# Nanobody design against a ChsH2 C-terminal OB-fold domain-containing protein from Chloroflexota

Target: MTIKKIVSVDPSRFKLNEVNPDEFKLIGYTCNECDIFIFGPATNCQKCTNADVTPVDFSGDATLHSYTLIKVAPAGWIGATPYILAEAELSEGPHVLAEIIGVDFDDLSVGIPLKIAYVIHDSDKVATAVYKWQVSK

Starting nanobody, numbered sequentially: QVQLAETGGGLVQPGGARTLSCAASESSIIIIRVGWYRQAPGKPRELVAEINYGGKTKYGDSLKGRFTISRDNAANTVNLQMNNLAPEDTALYYCNAKTLKFGERGEYWGQGTQVTVSS

A model of the two together, with the target as the first chain:
Amino acid sequence: MTIKKIVSVDPSRFKLNEVNPDEFKLIGYTCNECDIFIFGPATNCQKCTNADVTPVDFSGDATLHSYTLIKVAPAGWIGATPYILAEAELSEGPHVLAEIIGVDFDDLSVGIPLKIAYVIHDSDKVATAVYKWQVSK
Amino acid sequence: QVQLAETGGGLVQPGGARTLSCAASESSIIIIRVGWYRQAPGKPRELVAEINYGGKTKYGDSLKGRFTISRDNAANTVNLQMNNLAPEDTALYYCNAKTLKFGERGEYWGQGTQVTVSS
Repeated sequence: MTIKKIVSVDPSRFKLNEVNPDEFKLIGYTCNECDIFIFGPATNCQKCTNADVTPVDFSGDATLHSYTLIKVAPAGWIGATPYILAEAELSEGPHVLAEIIGVDFDDLSVGIPLKIAYVIHDSDKVATAVYKWQVSK
Repeated sequence: QVQLAETGGGLVQPGGARTLSCAASESSIIIIRVGWYRQAPGKPRELVAEINYGGKTKYGDSLKGRFTISRDNAANTVNLQMNNLAPEDTALYYCNAKTLKFGERGEYWGQGTQVTVSS
């Protein structure tokens, strides 16, 4: 077990539990006026512009909305190519882009259930948890 | 089908307390907003309390201070604490939930739970 601190790739969107690594959450806000959900940081509702928003944790359950095979990775990509980029619709509504892992491209179809997970990108100085999609069982 | 399970009703002495609970039968459903309503025979249904997912509350006009609505999003339950009950609080209490399941919004009513405050 490494003694490095594991940090979130983006603490404003993905919260880790320092005591229990199995307790991780995608995070965002809900609008208290119109009841929509917002993934990631928000000071105002993107629908009604009201500033009365409250932080929430998301379930991590989603369905596959769209996906594509990326053969030439953008700058800063850590991982193999090709990889599958998935747009998942959270049960709460927001869409979240992330790599989908553990499945062949030809086995995917729109509407399949997904669950959020993470992988560790380990370097000499820091371990980073990066959220990914997995097909849900 | 999604059903709302209301519990906590029954007979209570004047001045007593009760906690009503509302839970959805389906664990994958998100309760966006819950309202408790009540209706006595021959009277119109009235709002008792409501709470949204973010915890913002609203109460019926004369009920604030005696009744408290709260929610536990992890347990997917919503509770109504009723204190200092009087015979005038005797009614059938209904849970109404606005829900979300993978982009589909819904609205459901419970069957109602009777609260009877004896004289």

All structures and binding effects below are computed estimates, not measurements.

## Round 1: G54N

The binder's Gly54, in CDR2, only grazed target Thr30, Asn32 and Thr54. Replacing it gave a predicted loss. The asparagine hydrogen-bonded to target Asn32 and rested against Thr54, so the contacts did not explain the result; the loop may need glycine's flexibility.

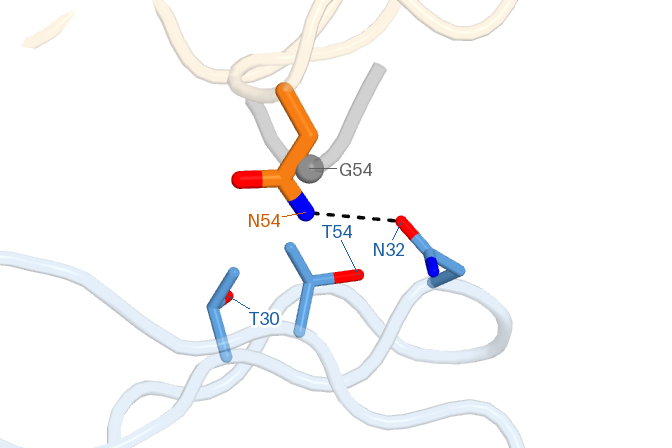
G54N beside target Thr30, Asn32 and Thr54, with the old side chain gray, the new one orange and the target blue. These views use one predicted model apiece and draw its polar contacts as dashes; the discussion ignores those that don't recur across predictions.

## Round 2: Y53R, G54P, K56R

In CDR2, Tyr53 lay against target Phe37 and Val56, while Lys56 touched target Asn32 and formed salt bridges with Glu33 and Asp52. Mutating both along with Gly54 was predicted to be severely damaging. The variant could not be placed reliably. Arginine may have suited the hydrophobic patch poorly, or proline may have strained the loop.

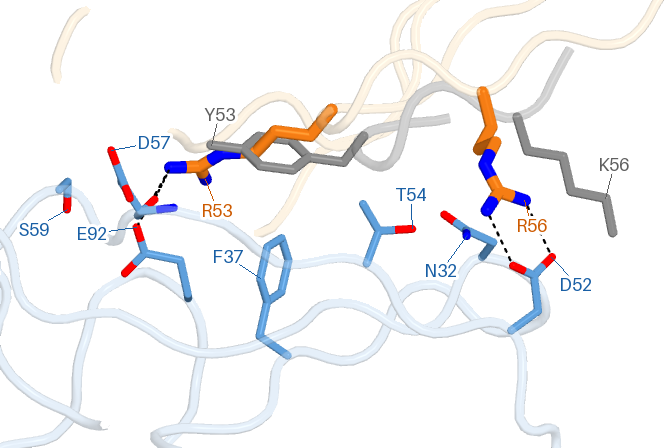
Y53R and K56R near target Asn32, Phe37 and Asp52.

## Round 3: G54Y, K56F, L100V

Aromatic rings replaced Gly54 and the salt-bridging Lys56, and valine shortened CDR3's Leu100, which contacted target Phe37 and Glu92. The variant was expected to be a much weaker binder. Its position was uncertain, though phenylalanine could not have kept lysine's charge pairing.

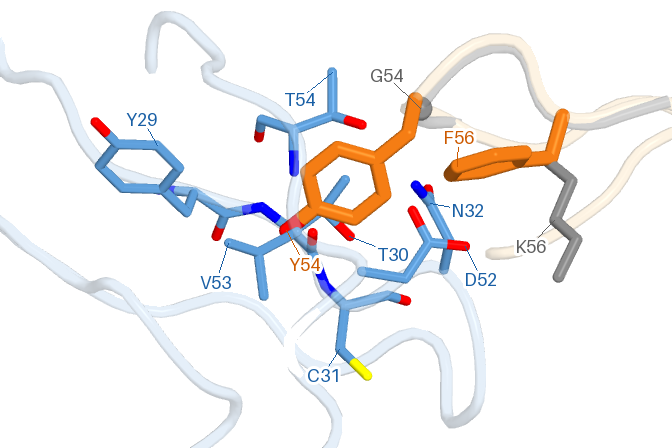
G54Y and K56F on the baseline's pose, near target Thr30, Asn32 and Asp52.

## Round 4: R33K, Y53I, G103I

CDR1's Arg33 formed a salt bridge with target Asp35, Tyr53 covered target Phe37 and Val56, and CDR3's Gly103 skimmed target Glu89 and Ser91. Changing all three brought a large predicted loss, with no dependable binding mode. Lysine kept the charge but has less reach and hydrogen-bonding capacity than arginine, one possible cause among several.

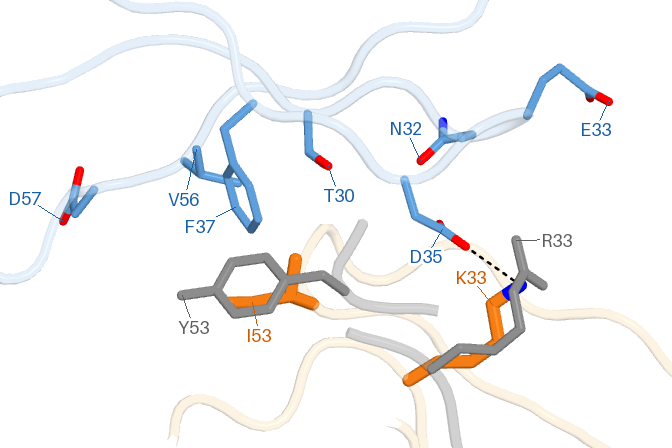
Y53I and R33K near target Asp35, Phe37 and Val56.

## Round 5: N52M, Y53T, G54Y

This round rewrote adjacent CDR2 residues, including Asn52, which hydrogen-bonded to target Asn32. A far weaker binder was expected. No trustworthy complex emerged, perhaps because the loop gave up a polar group, an aromatic ring and a glycine at once.

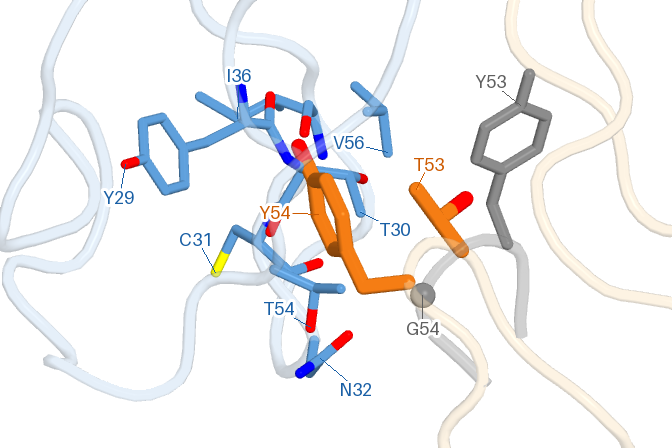
Y53T and G54Y on the baseline's pose, near target Thr30, Asn32 and Val56.

## Round 6: R33S, G54K, R105K

Besides Arg33 and Gly54, these mutations altered CDR3's Arg105, which lightly brushed target Cys34, Asp35 and Ile36. The combination was predicted to be very damaging, and its placement was unresolved. Serine could not have preserved the salt bridge to target Asp35, which may have contributed.

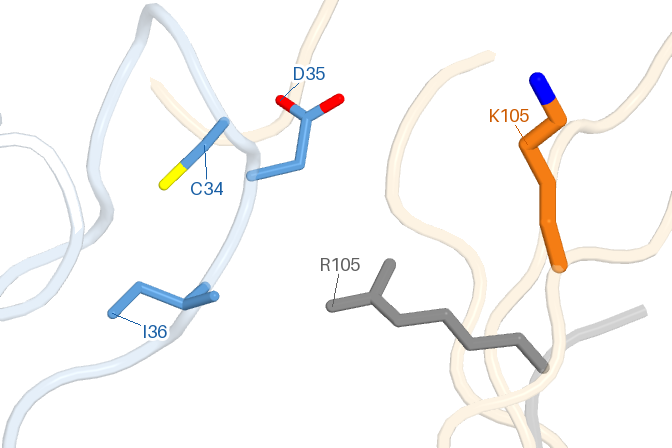
R105K on the baseline's pose, near target Cys34, Asp35 and Ile36.

## Round 7: I30P, I32L, G54D

In CDR1, Ile30 leaned on target Ser91 and Glu92, and Ile32 on target Asp35. Mutating them together with Gly54 produced a large predicted loss. Without a credible pose the cause stayed open, although the aspartate added negative charge facing an already acidic surface.

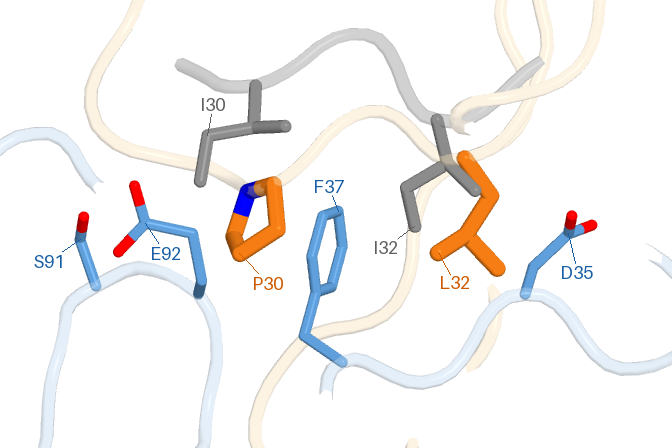
I30P and I32L on the baseline's pose, near target Asp35, Phe37, Ser91 and Glu92.

## Round 8: N52T

Threonine replaced the binder's Asn52, the hydrogen-bond partner of target Asn32. This was a large predicted gain, and the variant became the baseline.

Thr52 kept the hydrogen bond and also nestled against target Asn32. Elsewhere, Arg33 gained close contact with target Asp35, Tyr53 reached target Thr30, and Arg105 hydrogen-bonded to the backbone of target Asp35. The compact, branched side chain probably let CDR2 sit more snugly without giving up its polar contact.

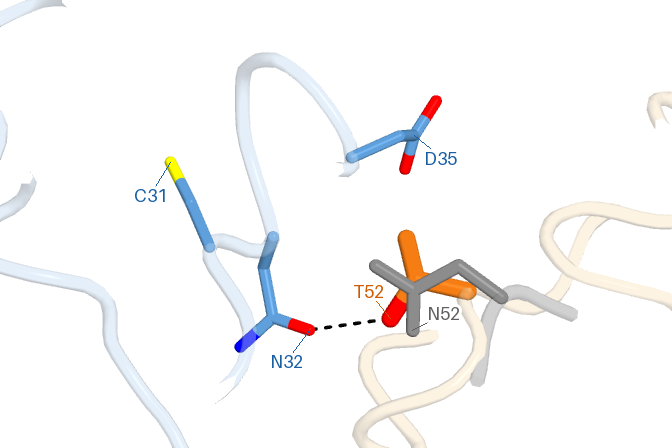
N52T beside target Cys31, Asn32 and Asp35.

## Round 9: Y53F, G54R, L100F

Tyr53, now touching target Thr30, Phe37 and Val56, lost its hydroxyl. Gly54 and Leu100, the latter against target Phe37 and Glu92, both grew. The result was expected to be a much weaker binder. It had no well-defined pose, so crowding was only a possible explanation.

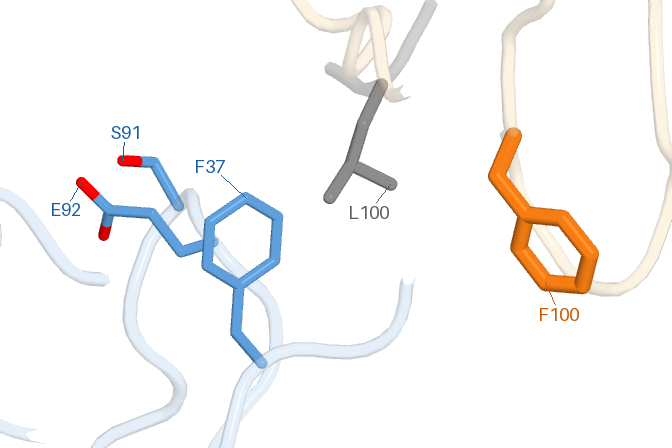
L100F on the baseline's pose, near target Phe37, Ser91 and Glu92.

## Round 10: T52N, L100I, F102N

Thr52 reverted and Leu100 became isoleucine. Asparagine replaced CDR3's Phe102, which lay across target Ala62, Thr63 and Ser91 and made a main-chain hydrogen bond with Ser91. Together they were predicted to be highly damaging.

Asn102 hardly reached the target, Ile100 kept target Glu92 but lost Phe37, and the snug contacts that positions 33, 52 and 53 had gained in round 8 disappeared. The reversion likely cost something, and losing the ring may have added to it.

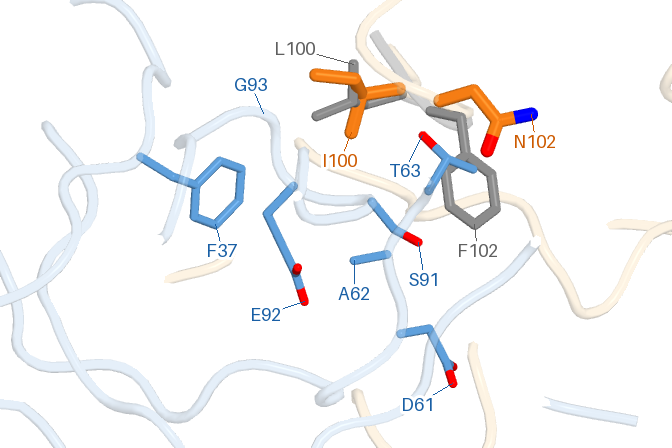
F102N and L100I near target Phe37, Ala62, Thr63, Ser91 and Glu92.

## Round 11: R33N

In the baseline, Arg33 paired with target Asp35 and hydrogen-bonded to the backbone of target Asn32 and Glu33. Its replacement alone caused a large predicted loss. Asn33 made only a glancing contact with target Asp35, apparently lacking the length and positive charge to anchor this loop of the target.

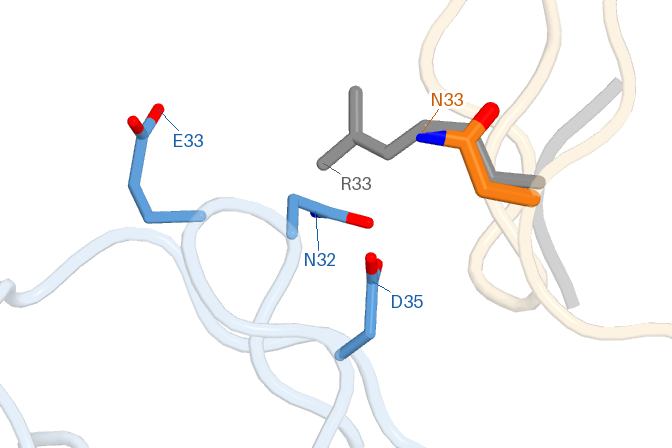
R33N near target Asn32, Glu33 and Asp35.

## Round 12: I30Y, K56D, L100H

Rings replaced Ile30 and Leu100, both touching target Glu92, and the charge was reversed at Lys56, which paired with target Asp52. This variant was expected to be a far weaker binder and could not be positioned with confidence. Repulsion between the new aspartate and target Asp52 was one plausible factor.

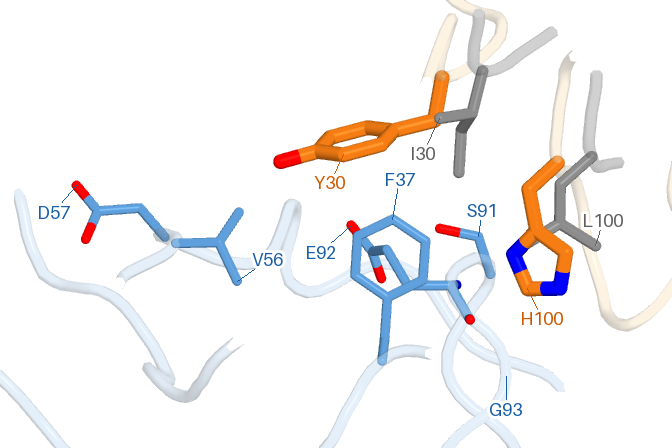
I30Y and L100H near target Phe37, Val56 and Glu92.

## Round 13: G54H, G55M, F102L

Gly54 and Gly55, both just within reach of target Asn32, received large side chains, and leucine replaced Phe102 over target Ala62, Thr63 and Ser91. The predicted loss was large. The arrangement of the complex was uncertain; a stiffer CDR2 or the missing ring could each have mattered.

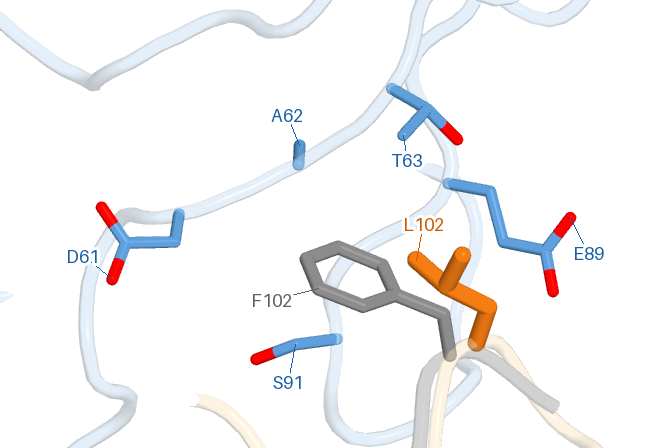
F102L near target Ala62, Thr63 and Ser91.

## Round 14: I32P, L100I, F102Y

Proline replaced Ile32 beside target Asp35, isoleucine replaced Leu100 beside target Phe37 and Glu92, and Phe102 acquired a hydroxyl near target Thr63. The set was predicted to be advantageous, and all three mutations entered the baseline.

Pro32 touched target Asp35 and Phe37, Ile100 moved onto target Asp35 and Ile36, and Tyr102 added target Glu89 and Leu90 while keeping its main-chain bond. Ile30 gained target Val56 and Phe58, and Gly54's backbone hydrogen-bonded to target Asn32. In exchange, Tyr53 left target Phe37, Lys56 lost target Asp52, and Arg105 lost its bond to target Asp35.

Broader hydrophobic coverage may have outweighed these losses, but no single mutation could be credited. L100I had made different contacts in round 10, so its role seemed to depend on its neighbors.

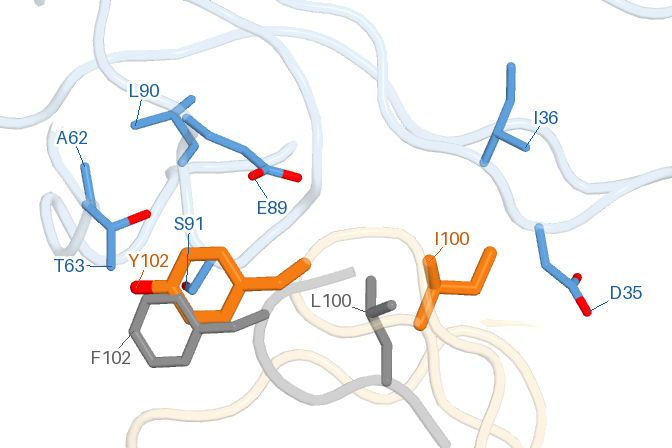
F102Y and L100I near target Asp35, Ile36, Thr63, Glu89 and Ser91.

## Round 15: I30A, I100V, Y102L

Three side chains shrank: Ile30, against target Phe37, Val56, Phe58 and Glu92; Ile100, against target Asp35 and Ile36; and Tyr102, spanning target Ala62, Thr63 and Glu89 to Ser91. A weaker binder was expected.

The pose shifted. Val100 kept its partners, but Ala30 retained only target Phe37 and a backbone hydrogen bond to Glu92. Leu102 settled on target Glu89 and His95, without the bond to Ser91. Lys56 lost target Asn32, and Arg105 lost a bond to the backbone of target Cys34. The smaller residues probably filled the surface less well.

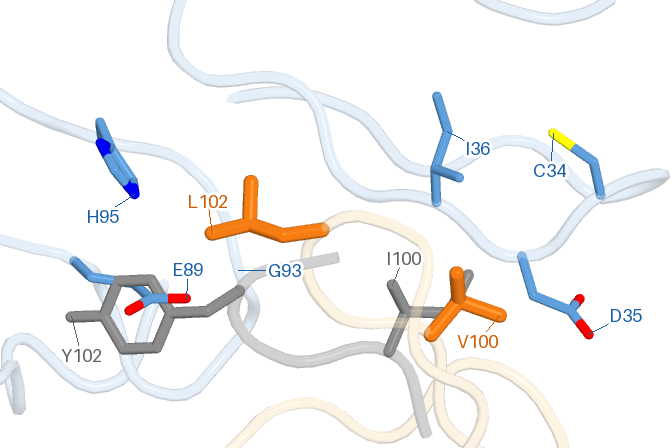
Y102L and I100V near target Asp35, Ile36, Glu89 and His95, with the old binder laid onto the new pose.

## Round 16: I100D

Aspartate replaced the binder's Ile100, which rested on target Asp35 and Ile36. The mutation was predicted to be severely damaging.

Asp100 kept both contacts and formed a salt bridge with target Lys47, while binder Ser28 and Lys101 made new hydrogen bonds. However, Tyr102 lost target Ala62, Thr63 and Glu89. An acid beside target Asp35 and hydrophobic Ile36 was probably unfavorable and may have displaced CDR3.

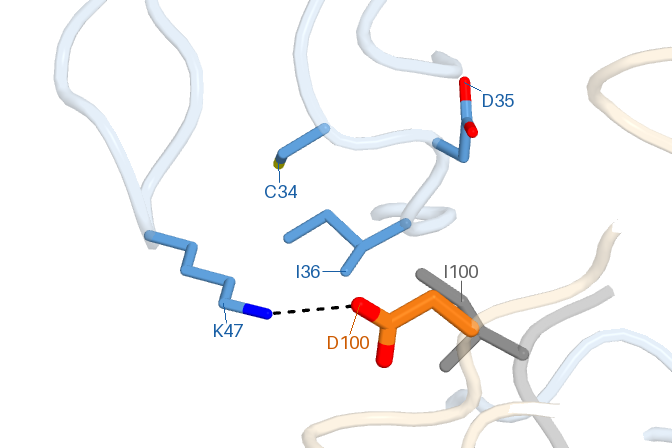
I100D near target Asp35, Ile36 and Lys47, with the old binder laid onto the new pose.

## The best design and what the target favors

The round 14 design, carrying I32P, N52T, L100I and F102Y, was best overall. Its interface was confidently modelled, and it was expected to be a much stronger binder than the start.

Final sequence: QVQLAETGGGLVQPGGARTLSCAASESSIIIPRVGWYRQAPGKPRELVAEITYGGKTKYGDSLKGRFTISRDNAANTVNLQMNNLAPEDTALYYCNAKTIKYGERGEYWGQGTQVTVSS

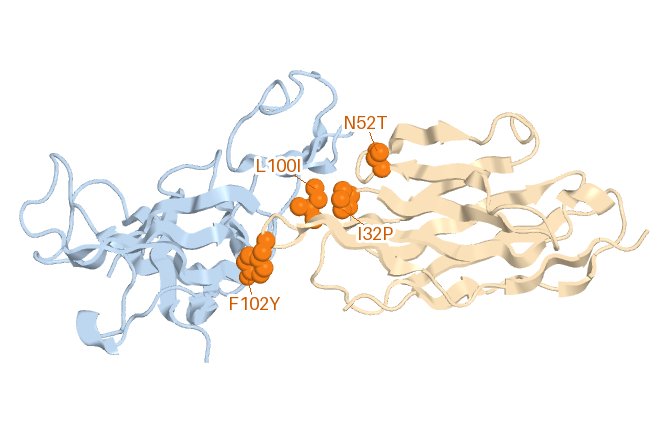
The final complex, with the target pale blue, the binder pale orange and the mutated side chains as orange spheres.

The predictions favored polar anchors on the target's Asn32 to Asp35 stretch: a long, positive arginine at binder position 33 and a compact, hydrogen-bonding threonine at 52. These had the clearest support from single mutations. Binder Lys56 supplied another salt bridge, to target Glu33.

Around these anchors, the best design used nonpolar Ile30, Pro32 and Ile100, plus Tyr53, to cover target Ile36, Phe37, Val56 and Phe58. An aromatic ring at binder position 102 spanned target Ala62, Thr63 and Ser91. Most of these preferences rested on combined mutations and were less certain.

The predictions argued against shortening and neutralizing binder Arg33, placing an acid at 100, or replacing Gly54, which was altered only in losing variants, though just once in isolation. New hydrogen bonds or salt bridges did not by themselves bring a predicted gain.